The surface this nanobody covers is built around one helix of a DUF4189 domain-containing protein from Thiotrichales. Along the helix, acidic and amide side chains sit among threonine, valine and leucine, so it offers both hydrogen bond partners and nonpolar patches. A tyrosine from a strand and a loop bearing acidic residues flank it.

Target sequence: MQTITRITLLLASTISLTTTFISTAYAGDLYGAIAYSQAERVYGYSYNYNSRGEAETVALQNCLSRLSNDGSECSVELWFKNSYGALAQGDDGFGTGYGQYKQEAQLQALEKCQQYTTNCDIIETIGTD

Starting nanobody: EVQLVESGGGLVQAGGSLRLFCAASGFTVSSYTMAWLRQAPGKRREWVALIFDSGSTSYADSVKDRFTISRDNAKNTVSLQMNSLKPEDTAIYFCARYDDVRIALWGQGTQVTVSS

Modelled complex:
């Protein structure tokens, strides 16, 4: 006399993951930023920081340290992650760009600069390692 | 009410060491980016050292490997250890708290004078 009892439990489907967009740095990600003062045409940058906020803070402080005039300001103009950032400057303006490759970042920076001014040249290119 | 109070400034010979302290009240230092900045005579205020809420640190090139920022969460203080001091380190040193990427609160400052 063989008795085989099989209990089949139907598990209710798992509740859908509610995705809240949490912008967090992952372990091993490296960040950089560029800050610029249009009034004084100086800049600061940062690279290889562990978060966007750290990179932006350092870039901003480096730009502010180069100011000569009390009323002048710097602004963070670009942040980038595991990539390149570039700054172009022209006669009356600037542009920033980023990309997986150095040339991609530089092209984007030049294209943005050329929307606002002439004689745009790359003045800084930074990569995270 | 929130406050930052610096202490530990003074006169020191070149090559010497000094430790600055910043006591915070009304907020928890470990929840914010904290910094030391300095202003030398006739110069603009410049950043010296940062400690992020994560505990990561960053230094201006001029002080790297000579200065160390740290915090004591039990005492709610931030410190700046300054070694191998040079006459160009002479300045008023300020403790500051960031909100996001910008400074929102300053201390009164403490004078550091390095004689040659």
């Amino acid at each position: 006399m063989q008795t085989i009892t099989r209990i089949t439990l139907l598990l209710a489907s798992t509740i859908s993951l509610t995705t809240t967009f949490i912008s967090t740095a992952y372990a091993g990600d490296l960040y950089g930023a560029i800050a610029y003062s249009q009034a004084e045409r100086v800049y600061g940058y940062s690279y290889n920081y562990n978060s966007r906020g750290e990179a932006e803070t350092v870039a901003l402080q480096n730009c502010l340290s180069r100011l000569s005039n009390d009323g002048s300001e710097c602004s963070v103009e670009l942040w980038f992650k595991n990539s390149y950032g570039a700054l172009a400057q022209g006669d009356d303006g600037f542009g920033t760009g980023y990309g997986q490759y150095k040339q991609e970042a530089q092209l984007q920076a030049l294209e943005k600069c050329q929307q606002y001014t002439t004689n745009c040249d790359i003045i800084e290119t930074i990569g995270t390692d | 009410e929130v406050q930052l109070v610096e202490s530990g400034g003074g006169l020191v010979q070149a090559g010497g060491s000094l430790r600055l302290f910043c006591a915070a009240s009304g907020f928890t230092v470990s929840s914010y980016t904290m910094a030391w900045l300095r202003q030398a005579p006739g110069k603009r205020r410049e950043w010296v050292a940062l400690i992020f809420d994560s505990g990561s640190t960053s230094y201006a090139d001029s002080v790297k490997d000579r200065f160390t920022i740290s915090r004591d969460n039990a005492k709610n203080t931030v410190s700046l250890q300054m070694n191998s001091l040079k006459p160009e380190d002479t300045a008023i040193y300020f403790c500051a708290r960031y909100d996001d990427v910008r400074i929102a609160l300053w201390g009164q400052g403490t004078q550091v004078t390095v004689s040659s």

Residues are numbered sequentially along each chain, not by an antibody scheme. Every structure and outcome here is a computed prediction, with no experimental test behind it.

At the start, the binder's CDR2 loop meets target Y49, E54 and T57, while CDR3 lies over target E56, T57, L60 and Q61. The framework helps too: binder W47 touches target Q61 and N62, and binder R44 forms a salt bridge with target D70. This design is the first running best.

## Round 1: A104S

What happens when A104S adds a hydroxyl to CDR3?

Result: The prediction is essentially unchanged, and the starting design stays. Neither alanine nor serine makes lasting contact with the target here, so the hydroxyl probably has nothing to engage.

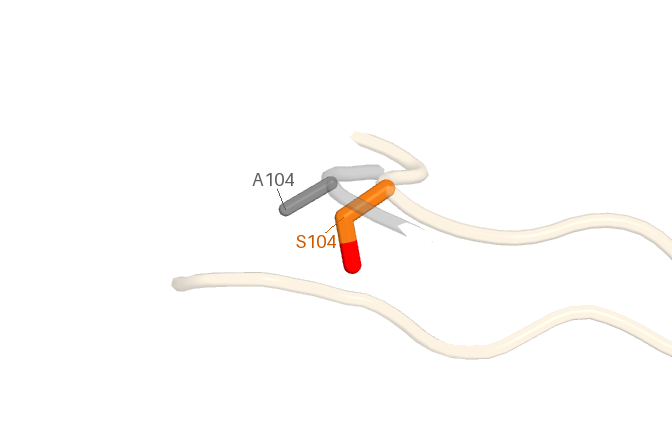
A104S has no target residue near enough to draw; close-ups show the old side chain in gray, the new one in orange and target residues in blue. These views use one predicted model apiece and draw its polar contacts as dashes; a bond that most other predictions lack is treated as absent in the text.

## Round 2: V101G and R102I

How does CDR3 respond to V101G with R102I?

Result: A large predicted loss. Binder V101 had rested against target E56, T57 and L60, while R102 lay against L60 and hydrogen bonded to the backbone of target C74. Glycine has no side chain to pack, and isoleucine's cannot donate a hydrogen bond. The variant has no reliable placement on the target, and either change could be responsible.

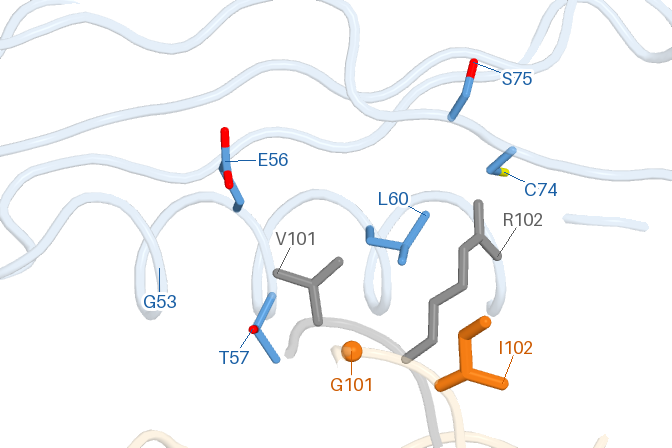
V101G and R102I with target E56, T57, L60 and C74.

## Round 3: Y98R, D100N and V101A

What do Y98R, D100N and V101A do together in CDR3?

Result: They bring a large predicted loss, leaving the binding position uncertain. Binder Y98 had pressed against target T57 and Q61 and hydrogen bonded to Q61, whereas binder D100 only grazed T57. Trading the ring for a flexible, charged chain while shortening V101 plausibly removes nonpolar cover from the helix.

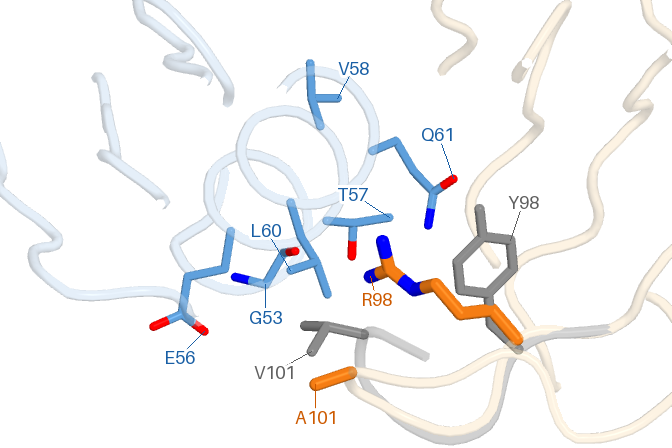
Y98R and V101A laid onto the earlier pose, near target T57, L60 and Q61.

## Round 4: L50Y, S58W and R102H

What about L50Y and S58W in CDR2, with R102H in CDR3?

Result: The predicted loss is large, and no dependable complex emerges. Binder L50 had touched target T57, and binder S58 had packed and hydrogen bonded against target Y49. Two bulky rings may crowd this area, and histidine may fall short of the target backbone that arginine reached.

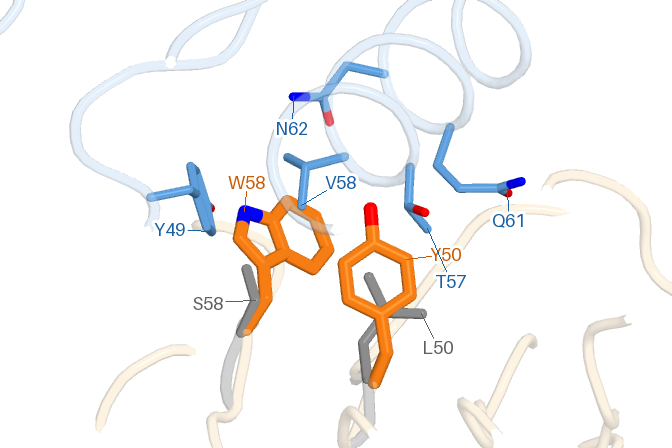
L50Y and S58W overlaid on the earlier pose, with target Y49, T57, V58 and Q61.

## Round 5: F52A

How does the design fare with F52A alone, in CDR2?

Result: This single change causes a large predicted loss. The phenyl ring had lain against target E54 and T57, and without it the binder cannot be placed with confidence. Both target residues have carbon surface despite their polar groups, and alanine is presumably too small to cover it.

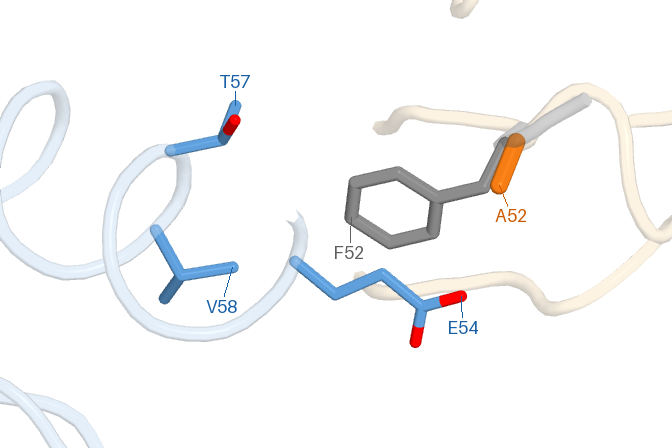
F52A laid onto the earlier pose, beside target E54, T57 and V58.

## Round 6: L50A, S54Y and Y98M

What follows from L50A and S54Y in CDR2, plus Y98M in CDR3?

Result: A large predicted loss, with no trustworthy pose. Alanine shortens the side chain that met target T57, tyrosine replaces a compact serine that hydrogen bonded to target E54, and methionine removes the ring from T57 and Q61. Any of these could weaken the fit.

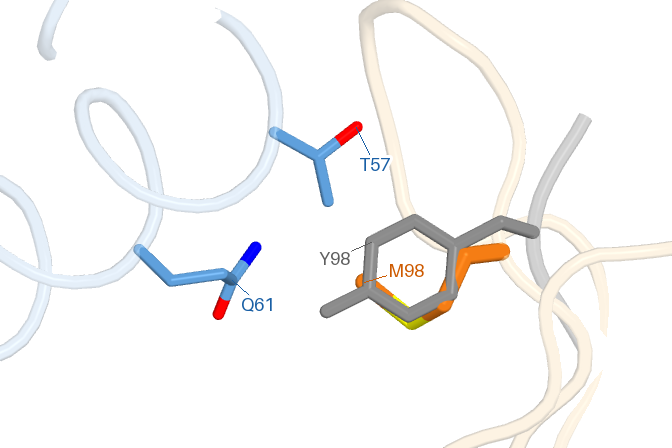
Y98M superimposed on the earlier pose, with target T57 and Q61.

## Round 7: L50I and Y98F

What is the effect of L50I in CDR2 with Y98F in CDR3?

Result: A predicted gain, and both changes enter the running best. Binder F98 still sits against target T57 and Q61, though the tyrosine's hydrogen bond is gone. Target Q61 now bonds to the backbone of binder V101 instead. Binder I50 only brushes target T57 and V58, where leucine had packed against T57. Removing the hydroxyl may let CDR3 settle differently around Q61, but neither change is tested alone.

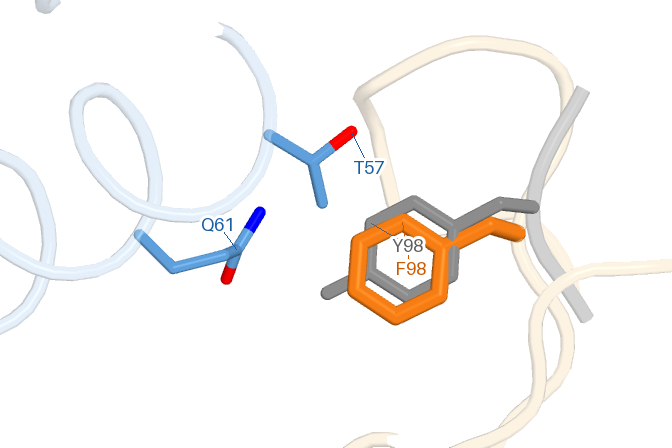
Y98F beside target T57 and Q61.

## Round 8: S58A

What happens when S58A takes a hydroxyl out of CDR2?

Result: The design makes a predicted gain, and S58A is carried forward. Alanine gives up the hydrogen bond to target Y49 but stays packed against it, and binder W47 picks up contact with target V58. A small nonpolar group seems to suit this spot, perhaps by letting the neighbouring framework sit closer.

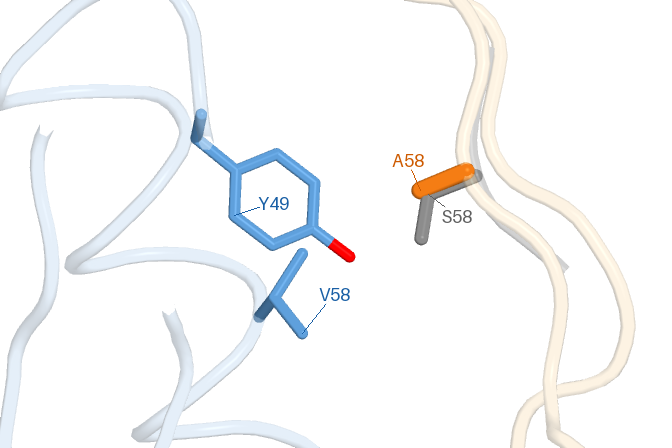
S58A with target Y49 and V58.

## Round 9: D99E and V101G

How do D99E and V101G in CDR3 compare with the running best?

Result: They come out about level and are not kept. Position 99 makes no sustained target contact with either side chain. Glycine loses valine's packing against target E56, T57 and L60 but retains the backbone hydrogen bond to Q61. The valine side chain therefore looks dispensable here. That casts suspicion on R102I in round 2, although the surrounding design was different then.

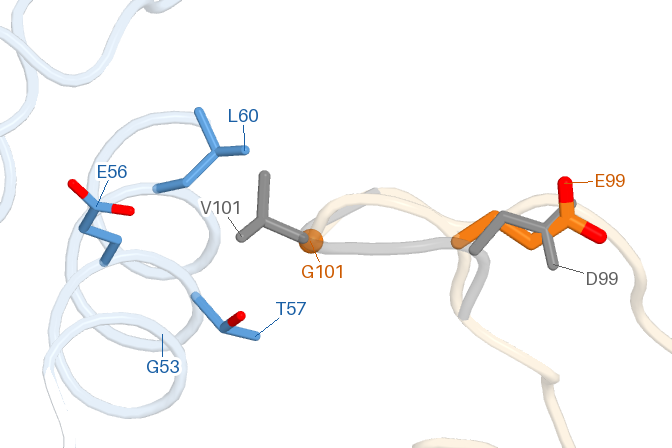
D99E and V101G with target G53, E56, T57 and L60.

## Round 10: S56N, D99Q and D100G

What comes of S56N in CDR2, alongside D99Q and D100G in CDR3?

Result: Together they give a predicted gain, and all three join the running best. Binder S56 had only skimmed target N50 and E54, whereas the longer asparagine packs against E54 and hydrogen bonds to it. Position 99 still has no steady contact, and position 100 still just grazes target T57. Removing two negative charges might also help near this acidic surface, so the credit cannot go to N56 alone.

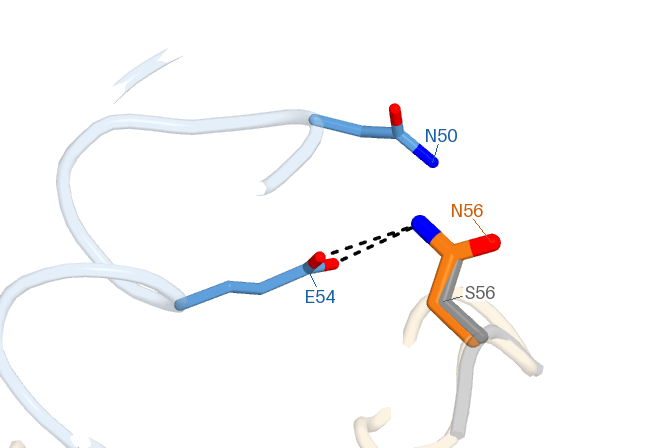
S56N next to target N50 and E54.

## Round 11: F52H and R102Q

Where do F52H in CDR2 and R102Q in CDR3 lead?

Result: To a large predicted loss, with the binder's position unresolved. Histidine offers target E54 and T57 a smaller, more polar ring than phenylalanine. In the running best, binder R102 by now forms a salt bridge with target E73 as well as contacting L60 and C74, and neutral glutamine cannot make that charge pair. Both changes are plausible causes.

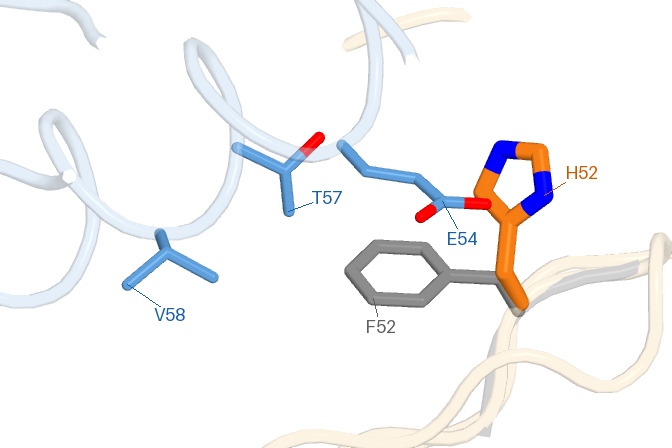
F52H laid onto the earlier pose, near target E54, T57 and V58.

## Round 12: I50L, N56S and A58I

What if CDR2 takes A58I while I50L and N56S restore two starting residues?

Result: The combination shows a large predicted loss. Binder I58 packs against target V58 as well as Y49, L50 lightly touches target T57, and S56 hydrogen bonds to target E54 without asparagine's packing. Binder S54, meanwhile, loses its own hydrogen bond to E54. The bulkier isoleucine may displace the loop, though these modest contact differences do not fully explain the size of the loss.

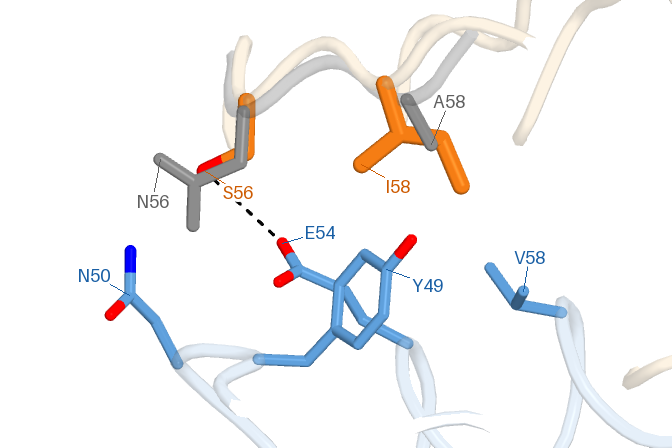
A58I and N56S with target Y49, N50, E54 and V58.

## Round 13: N56F and A58L

How does CDR2 respond to N56F with A58L?

Result: A large loss is predicted, and the pose becomes unreliable. Phenylalanine cannot replace asparagine's hydrogen bond to target E54, and leucine adds bulk where alanine met target Y49. Crowding at position 58 would agree with rounds 4 and 12, but each larger residue there comes with other changes.

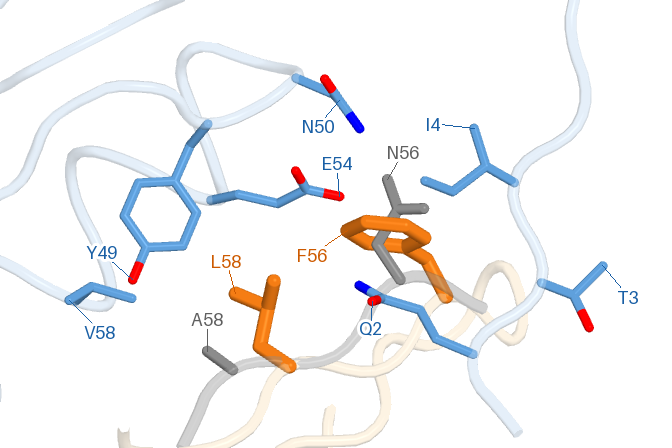
N56F and A58L with target residues including Y49, N50, E54 and V58.

## Round 14: N56S, V101L and R102P

What does N56S in CDR2 do alongside V101L and R102P in CDR3?

Result: The three produce a large predicted loss and no convincing placement. Proline cannot reproduce arginine's links to target E73 and C74, and it may bend the adjacent backbone that bonds to target Q61. The larger leucine over the helix and the shorter serine by target E54 could also contribute.

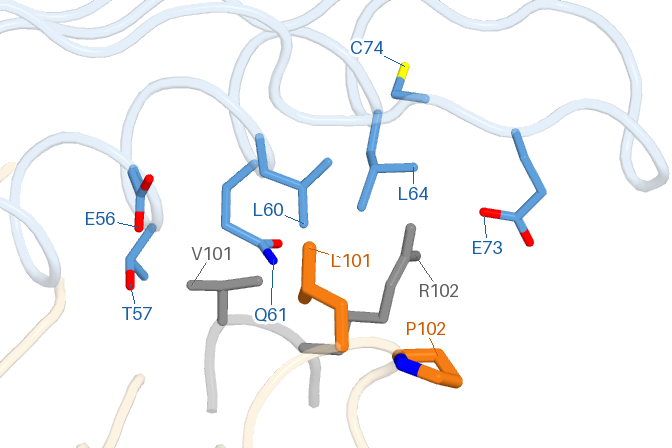
V101L and R102P overlaid on the earlier pose, with target L60, Q61, E73 and C74.

## Round 15: F52Y and F98L

What happens with F52Y in CDR2 and F98L in CDR3?

Result: A large predicted loss, with no well-defined complex. Both phenylalanines had leaned on target T57, with F52 also against E54 and F98 against Q61. The added hydroxyl may not fit at position 52, or leucine may be a poor substitute for a flat ring at 98.

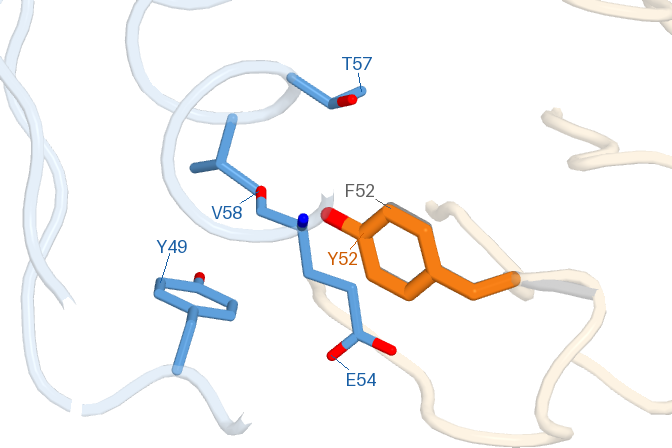
F52Y laid onto the earlier pose, with target Y49, E54, T57 and V58.

## The final design

The best design overall is the one from round 10. It carries L50I, S56N, S58A, Y98F, D99Q and D100G, and represents a large predicted gain over the start, with a confidently modelled interface.

Final nanobody: EVQLVESGGGLVQAGGSLRLFCAASGFTVSSYTMAWLRQAPGKRREWVAIIFDSGNTAYADSVKDRFTISRDNAKNTVSLQMNSLKPEDTAIYFCARFQGVRIALWGQGTQVTVSS

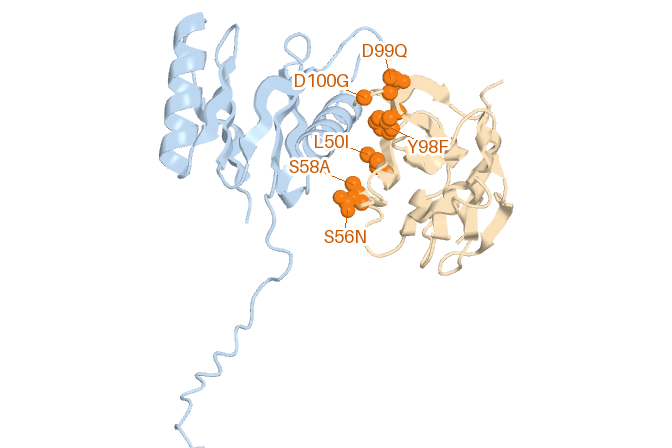
The final complex, with the target in pale blue, the binder in pale orange and the side chains that differ from the start as orange spheres.

## What this target wants

The predictions favor phenylalanines at binder positions 52 and 98, covering the helix at target E54, T57 and Q61. The evidence is most direct for F52, where removing the ring alone brings a large predicted loss. Around this core they favor compact hydrogen bond donors, S54 and N56, facing target E54, and a small alanine at 58 against target Y49.

In CDR3, the favored design uses the long, positive R102 to reach target L60, E73 and the C74 backbone, while position 101 seems to matter more for its backbone than its side chain. It has neutral residues at 99 and 100 and isoleucine at 50, though their separate effects are unknown. Framework R44 and W47 extend the interface, but no round tests them.

The changes to avoid, by these predictions, are losing either aromatic ring, replacing R102 and putting bulky side chains at 54, 56 or 58. Apart from F52A, those cautions rest on changes made in combination.